# Side-chain requirements for a minibinder to a DUF6438 protein

A site built mostly from loops poses a mixed chemical problem: a binder must cover exposed aromatic rings while also satisfying backbone groups and charges that would otherwise face water. The target here is a DUF6438 domain-containing protein from Sphingomonadaceae, and the binder is a 63-residue protein with three helices. All structures and binding effects below are computed estimates, which only experiment could confirm.

Target sequence: MNIVMHALLIATAAAATPARPTPERIVYETGPCFGFCPAYRVTVSSTGQGVFEGGRFTAVKGRRAFRVTPAQFAAFRAALQPERPIGKRLLGGDAGCQSMATDQITVDVRWIGGAGRPSYLSAYFGCDMDRNAILFRRLRTAPQALPIAGFIGDPHRPK

Starting binder sequence: GLDKKLFKKIFKKFMEENGQTYEPEFEEFYKFVKKNAKKFFKNPDKITKKDYRKAMKAYQDTQ

Folding the sequences together gives this model.
Amino acid sequence: MNIVMHALLIATAAAATPARPTPERIVYETGPCFGFCPAYRVTVSSTGQGVFEGGRFTAVKGRRAFRVTPAQFAAFRAALQPERPIGKRLLGGDAGCQSMATDQITVDVRWIGGAGRPSYLSAYFGCDMDRNAILFRRLRTAPQALPIAGFIGDPHRPK
Amino acid sequence: GLDKKLFKKIFKKFMEENGQTYEPEFEEFYKFVKKNAKKFFKNPDKITKKDYRKAMKAYQDTQ
Repeated sequence: MNIVMHALLIATAAAATPARPTPERIVYETGPCFGFCPAYRVTVSSTGQGVFEGGRFTAVKGRRAFRVTPAQFAAFRAALQPERPIGKRLLGGDAGCQSMATDQITVDVRWIGGAGRPSYLSAYFGCDMDRNAILFRRLRTAPQALPIAGFIGDPHRPK
Repeated sequence: GLDKKLFKKIFKKFMEENGQTYEPEFEEFYKFVKKNAKKFFKNPDKITKKDYRKAMKAYQDTQ
């Protein structure tokens, strides 16, 4: 008389401990043009951390860490906020531009962390330049809120 | 050689077509292009848009 005992494995799902929201971060990237446009990425956190990643035509090449004050972060966030989409917005490319200039920059902005959903804006500056002039001016000038002018460099380019 | 006055006129034309500032970067770009002119131009008196764009791309690659 062989008694076979089947062990019943009861898998209990452990309730996940609520995670604290990650700090708010903004990633701003401006790409190359056909010309002398500085190409870089800058990432700033509501906790005061900043990273600049310089490329062509920047005074600082590669990664440079820096500090962002609460006032600087708030000003940068506020400068970009009117253009923050719900979800994704892609301006330019294969659809949606009635007139297109070539060889212009693209600016990408990502809003990550905090209590809200992530957002992504990609804006090609050659798309309907007259119609989008305010959008492009906001994107172009927003980095002035951050202490990175020296990393980007002087347009006179001292040598 | 590559005439500076002629090249500045071409530079201004193409920068304006792209809606971009052309100062102060002209002097460094001209210095680079003049040093490498045989590489980019068959006839430096007849610079095509294609040759200009090749020269600009080469300059950008040094930056």

In the starting model, the binder's Phe11, Met15, Phe29, Met56 and Tyr59 gather around target Phe36. Binder Arg53 and Asp61 form salt bridges with target Asp103 and Arg56, respectively, and the loop connecting helices 1 and 2 reaches target Pro155 and His156. Mutations always refer to the binder. Each variant is made from, and compared with, the working design, meaning the best design so far.

## The edges of the aromatic patch

Predicted affinity for the K57Y/Y59H variant goes down sharply. In helix 3, binder Lys57 only grazes target Phe34, whereas Tyr59 rests against target Phe36 and Phe57. The variant cannot be placed reliably on the target. A smaller, more polar histidine may cover those rings poorly, although Tyr57 could also be responsible.

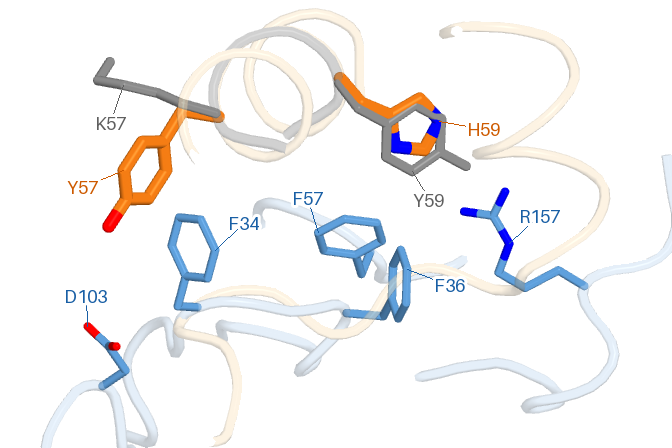
K57Y and Y59H laid onto the earlier design's pose near target Phe34, Phe36 and Phe57, with old side chains gray, new ones orange and target residues blue. These views use one predicted model apiece and draw its polar contacts as dashes; the discussion ignores those that don't recur across predictions.

The modelled grip of the E25L/Q63R variant loosens greatly. Glu25, in the connecting loop, lies against target Phe36. The terminal Gln63 contacts target Phe57 and hydrogen-bonds through its backbone to target Lys61. No dependable pose emerges, so charge offers only a tentative explanation: the pair removes an acid and adds a base near a lysine- and arginine-bearing surface.

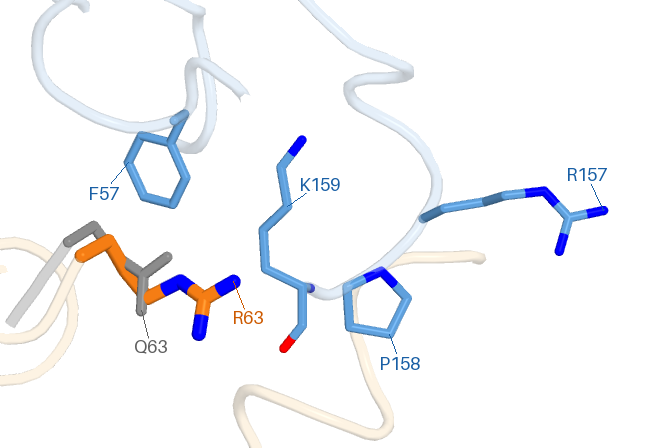
Q63R with target Phe57, Arg157, Pro158 and Lys159.

The Q20N/E25I variant is predicted to show weaker binding than the working design. Loop residue Gln20 brushes target Cys33 through Cys37 and Asp103, and asparagine shortens its reach. Isoleucine replaces the flexible Glu25 beside target Phe36 with a branched hydrocarbon. The resulting pose is too uncertain to show which change matters.

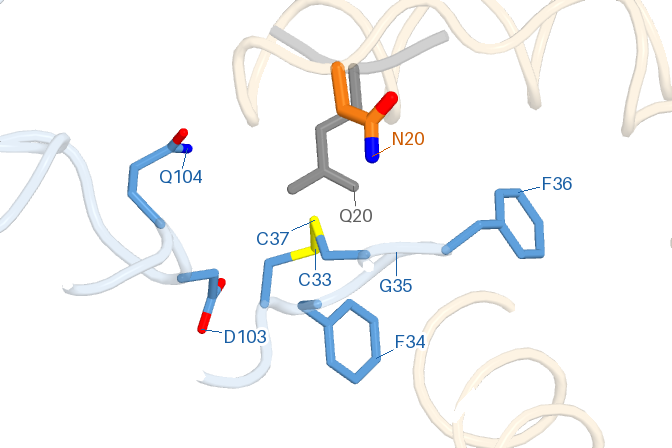
Q20N with target Cys33 through Cys37, Asp103 and Gln104.

For the E25R/Q63L variant, the computed affinity declines steeply. Again there is no trustworthy pose to compare with Glu25 on target Phe36 and Gln63 on target Phe57. Arg25 might be repelled by target Arg157 and Lys159, but the leucine's effect is not separable. The starting sequence remains the working design.

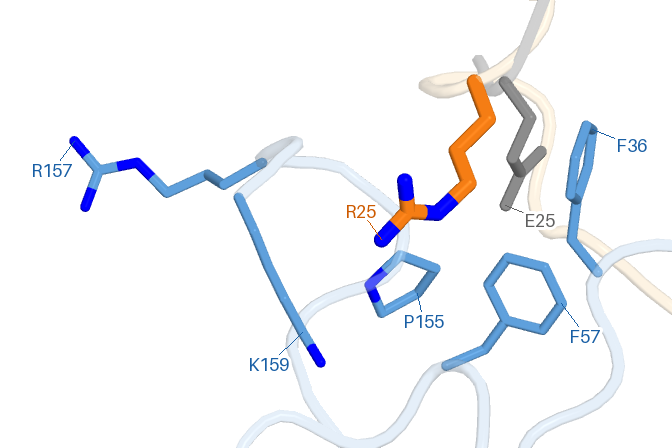
E25R with target Phe36, Phe57, Pro155, Arg157 and Lys159.

## The connecting loop and the face of helix 3

The Y22A/P24G variant gains predicted affinity. Tyr22 has no stable target contact, while the smaller Ala22 reaches target Phe36. Pro24 lies against target Pro155 and His156; Gly24 instead forms backbone-to-backbone hydrogen bonds with target Pro155 and Lys159. Glycine supplies the amide hydrogen that proline lacks and permits more backbone shapes, which plausibly lets the loop settle closer.

Nearby, binder Gln20 bonds to the backbone of target Phe36, and binder Thr21 and Glu23 engage target His156, although binder Asn18 loses its bond to target Gln104. Both mutations enter the working design.

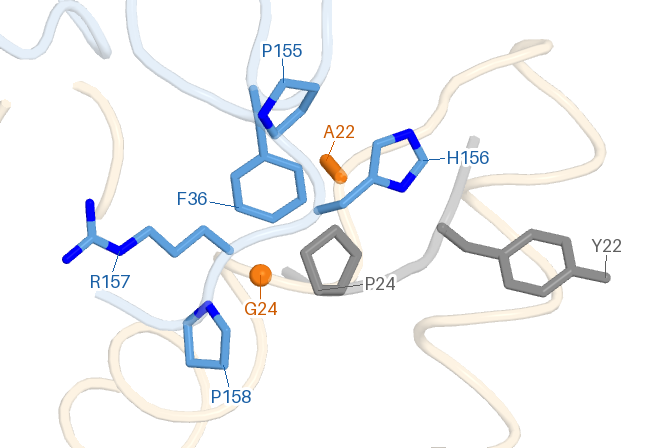
P24G and Y22A with target Phe36 and Pro155 through Pro158.

Versus the working design, A22V/E25D is expected to bind worse. Val22 loses alanine's contact with target Phe36. Glu25 now lies along target Phe36, Phe57 and Lys159, forming a salt bridge with the lysine, whereas the shorter Asp25 pairs with target Arg157 and leaves both rings. Binder Asn18 regains its bond, but Gln20 loses its bonds to the target backbone and Thr21 stops packing on target His156. A substitute salt bridge apparently does not offset these losses.

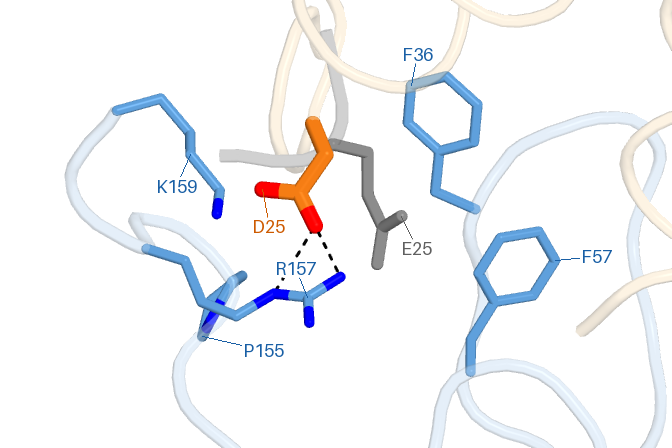
E25D with target Phe36, Phe57, Pro155, Arg157 and Lys159.

Predicted affinity for the Y52F/R53F variant falls a long way. Both original helix 3 residues touch target Phe34, and Arg53 also pairs with target Asp103. The variant has no reliable pose. Phenylalanine cannot supply that salt bridge, a likely cost, though losing the Tyr52 hydroxyl may also matter.

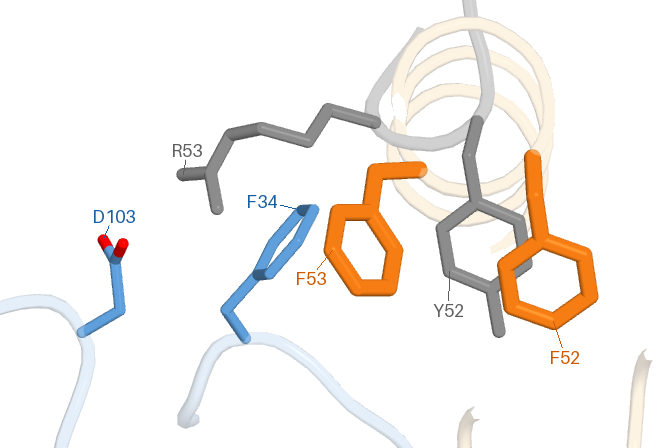
R53F and Y52F with target Phe34 and Asp103.

The modelled grip of the E23D/E25Y variant tightens. Asp23 preserves the hydrogen bond and packing that Glu23 makes with target His156. Tyr25 gives up the salt bridge to target Lys159 but still lies against that residue, Phe36 and Phe57, and adds a hydrogen bond to the backbone of target Phe57. An aromatic ring with a polar tip seems suited to this mixed surface. Binder Thr21 loses its packing on target His156, yet the pair is carried forward.

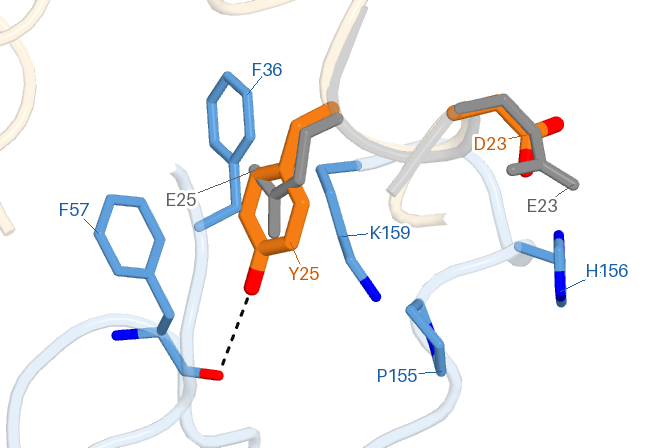
E25Y and E23D with target Phe36, Phe57, Pro155, His156 and Lys159.

The Q60Y/Q63W variant is expected to bind far more weakly than the working design. In helix 3, Gln60 hydrogen-bonds to the backbones of target Cys33 and Gly35, bonds through its own backbone to target Arg56, and touches target Phe57. Gln63 rests on the latter two residues. No credible pose is found for the variant; two bulky rings may crowd this region while removing a well-placed amide.

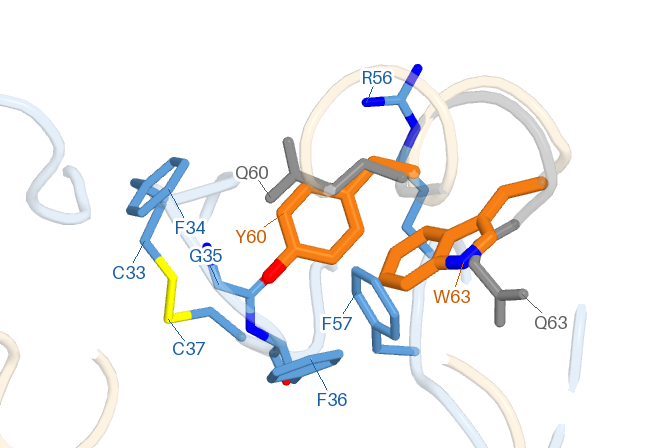
Q60Y and Q63W laid onto the earlier design's pose near target Cys33 through Cys37, Arg56 and Phe57.

## The target's C-terminal segment and the surrounding contacts

For the G24F/M56V variant, the computed affinity drops substantially. Phe24 contacts target Gly153 and Asp154 in place of glycine's backbone bonds to Pro155 and Lys159. Binder Ala22 and Asp23 also lose their contacts with target Phe36 and His156, respectively. In helix 3, Met56 spans target Phe34, Gly35 and Phe36, but the shorter valine reaches only Phe34. Two parts of the interface thus appear to suffer together.

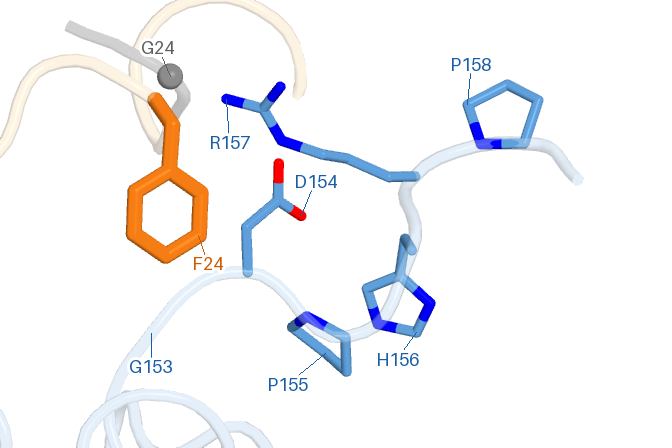
G24F with target Gly153 through Pro158.

The K8Y/E28D variant gains predicted affinity. Position 8, in helix 1, has no lasting target contact as either lysine or tyrosine. In helix 2, Glu28 only skims target Lys159, and Asp28 makes no consistent contact. Direct contacts therefore do not explain the gain.

Elsewhere, binder Ala22 now lies on target Pro155 and His156, and Asn18 recovers its bond to target Gln104. Binder Met15 loses its packing on target Phe36, and Gln20 its bonds to the target backbone. The effect may be indirect, and both mutations join the working design.

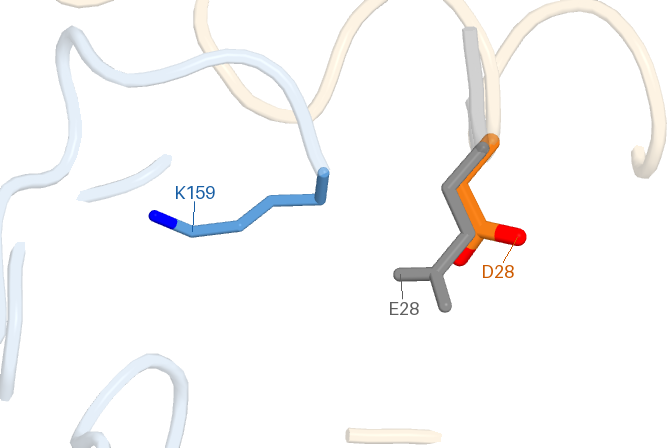
E28D with target Lys159.

Versus the working design, T21V/A22P is expected to bind much worse. Valine lacks the hydroxyl of Thr21, and the hydrogen bond to target His156 disappears. Pro22 loses alanine's contacts with target Pro155 and His156. Binder Gly24 and Tyr25 both release target Lys159, despite new packing of Asp23 on target His156 and Tyr25 on target Pro158. Proline's restricted backbone may have reshaped the loop.

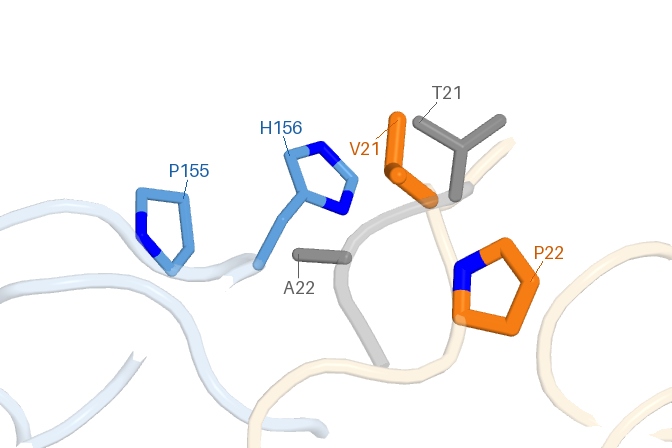
A22P and T21V with target Pro155 and His156.

Predicted affinity for the G24D/Y25L variant goes down markedly. Asp24 forms neither of glycine's backbone bonds and only brushes target Arg157. Leu25 keeps tyrosine's contacts with target Phe36 and Phe57 but misses Lys159, while binder Ala22 leaves target Pro155 and His156. Covering the two rings seems insufficient when the loop loses its hold on the target's tail.

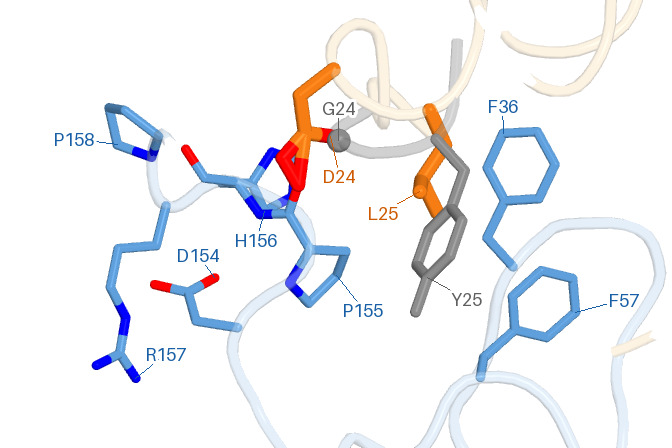
Y25L and G24D with target Phe36, Phe57 and Asp154 through Pro158.

The modelled grip of the Q20E/Q60I variant loosens. Glu20, like Gln20, makes only glancing contacts near target Cys33 and Cys37. Ile60 lies against target Phe34, Arg56 and Phe57 and retains the backbone bond to Arg56, but cannot make glutamine's side-chain bonds to target Cys33 and Gly35. Binder Gln63 also loses its bond to target Lys61. Added hydrophobic contact probably fails to repay the missing hydrogen bonds.

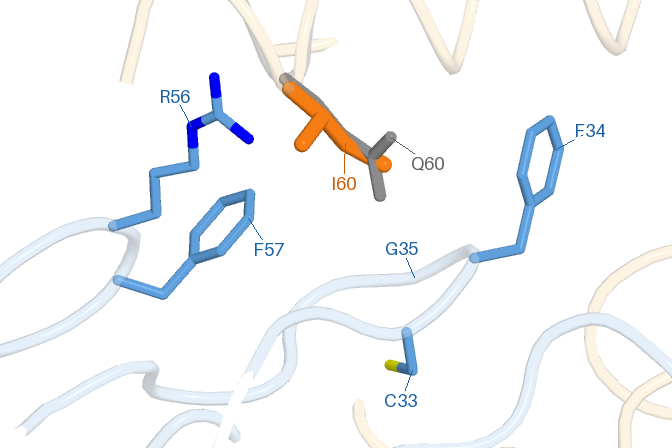
Q60I with target Cys33, Phe34, Gly35, Arg56 and Phe57.

The Y25F/F26K variant is predicted to show much weaker binding than the working design. Phe25 keeps all of tyrosine's packing against target Phe36, Phe57 and Lys159. At the start of helix 2, Lys26 loses the faint contact of Phe26 with target Phe36, and binder Ala22 leaves target His156. These small changes hardly explain so large a decline. Phe26 may support the binder's fold, though a role for the tyrosine hydroxyl cannot be excluded.

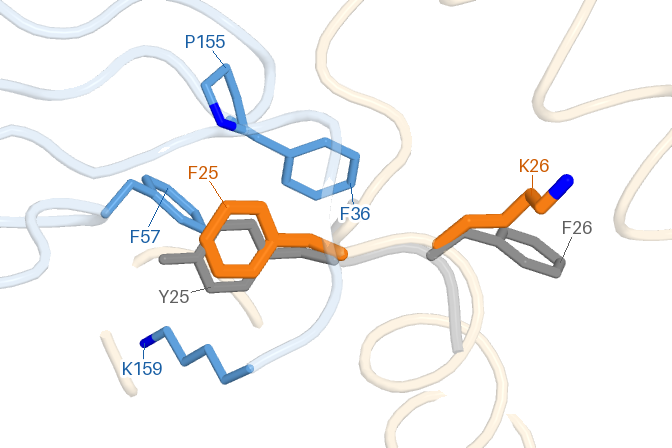
Y25F and F26K with target Phe36, Phe57, Pro155 and Lys159.

For the M15Q/G24L variant, the computed affinity declines heavily. In helix 1, Met15 by now only grazes target Gly35, and Gln15 is similarly marginal beside target Gly35 and Phe36. Leu24 touches target Pro155 but lacks both of glycine's backbone bonds. Binder Ala22 also loses target His156, and Tyr25 loses target Lys159. As with phenylalanine and aspartate, a side chain at position 24 appears to obstruct close backbone pairing, although each comes with a second mutation.

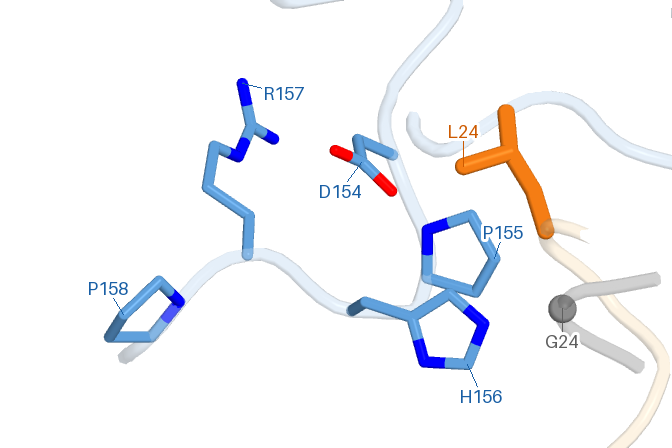
G24L with target Asp154 through Pro158.

## The interface as a whole

The best design overall carries K8Y, Y22A, E23D, P24G, E25Y and E28D. It is predicted to bind far better than the starting design, and its interface is modelled with confidence.

Final binder sequence: GLDKKLFYKIFKKFMEENGQTADGYFEDFYKFVKKNAKKFFKNPDKITKKDYRKAMKAYQDTQ

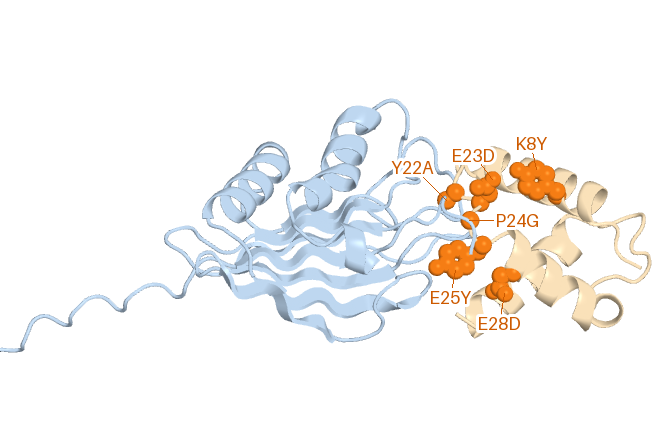
The whole final complex, with the target pale blue, the binder pale orange and side chains that differ from the start as orange spheres.

The predictions favor a hydrophobic face around target Phe34, Phe36 and Phe57, supplied by binder Phe11, Phe29, Met56 and Tyr59. They pair this face with specific polar groups: the binder's Gln60 amide for the backbone of target Cys33 and Gly35, Arg53 for target Asp103, and Asp61 for target Arg56. The backbones of binder Asn18 and Gln63 add bonds to target Gln104 and Lys61.

Against the target's tail, the models favor a close-fitting binder loop, with a hydroxyl at position 21 for target His156, a small alanine at 22, glycine at 24 for backbone pairing, and tyrosine at 25 spanning target Phe36, Phe57 and Lys159. Because mutations come in pairs, these individual preferences remain inferences. The predictions argue against side chains at binder position 24, valine or proline at 22, shortening Met56, placing a charge at 26, and trading the polar groups of Arg53 or Gln60 for hydrophobic bulk.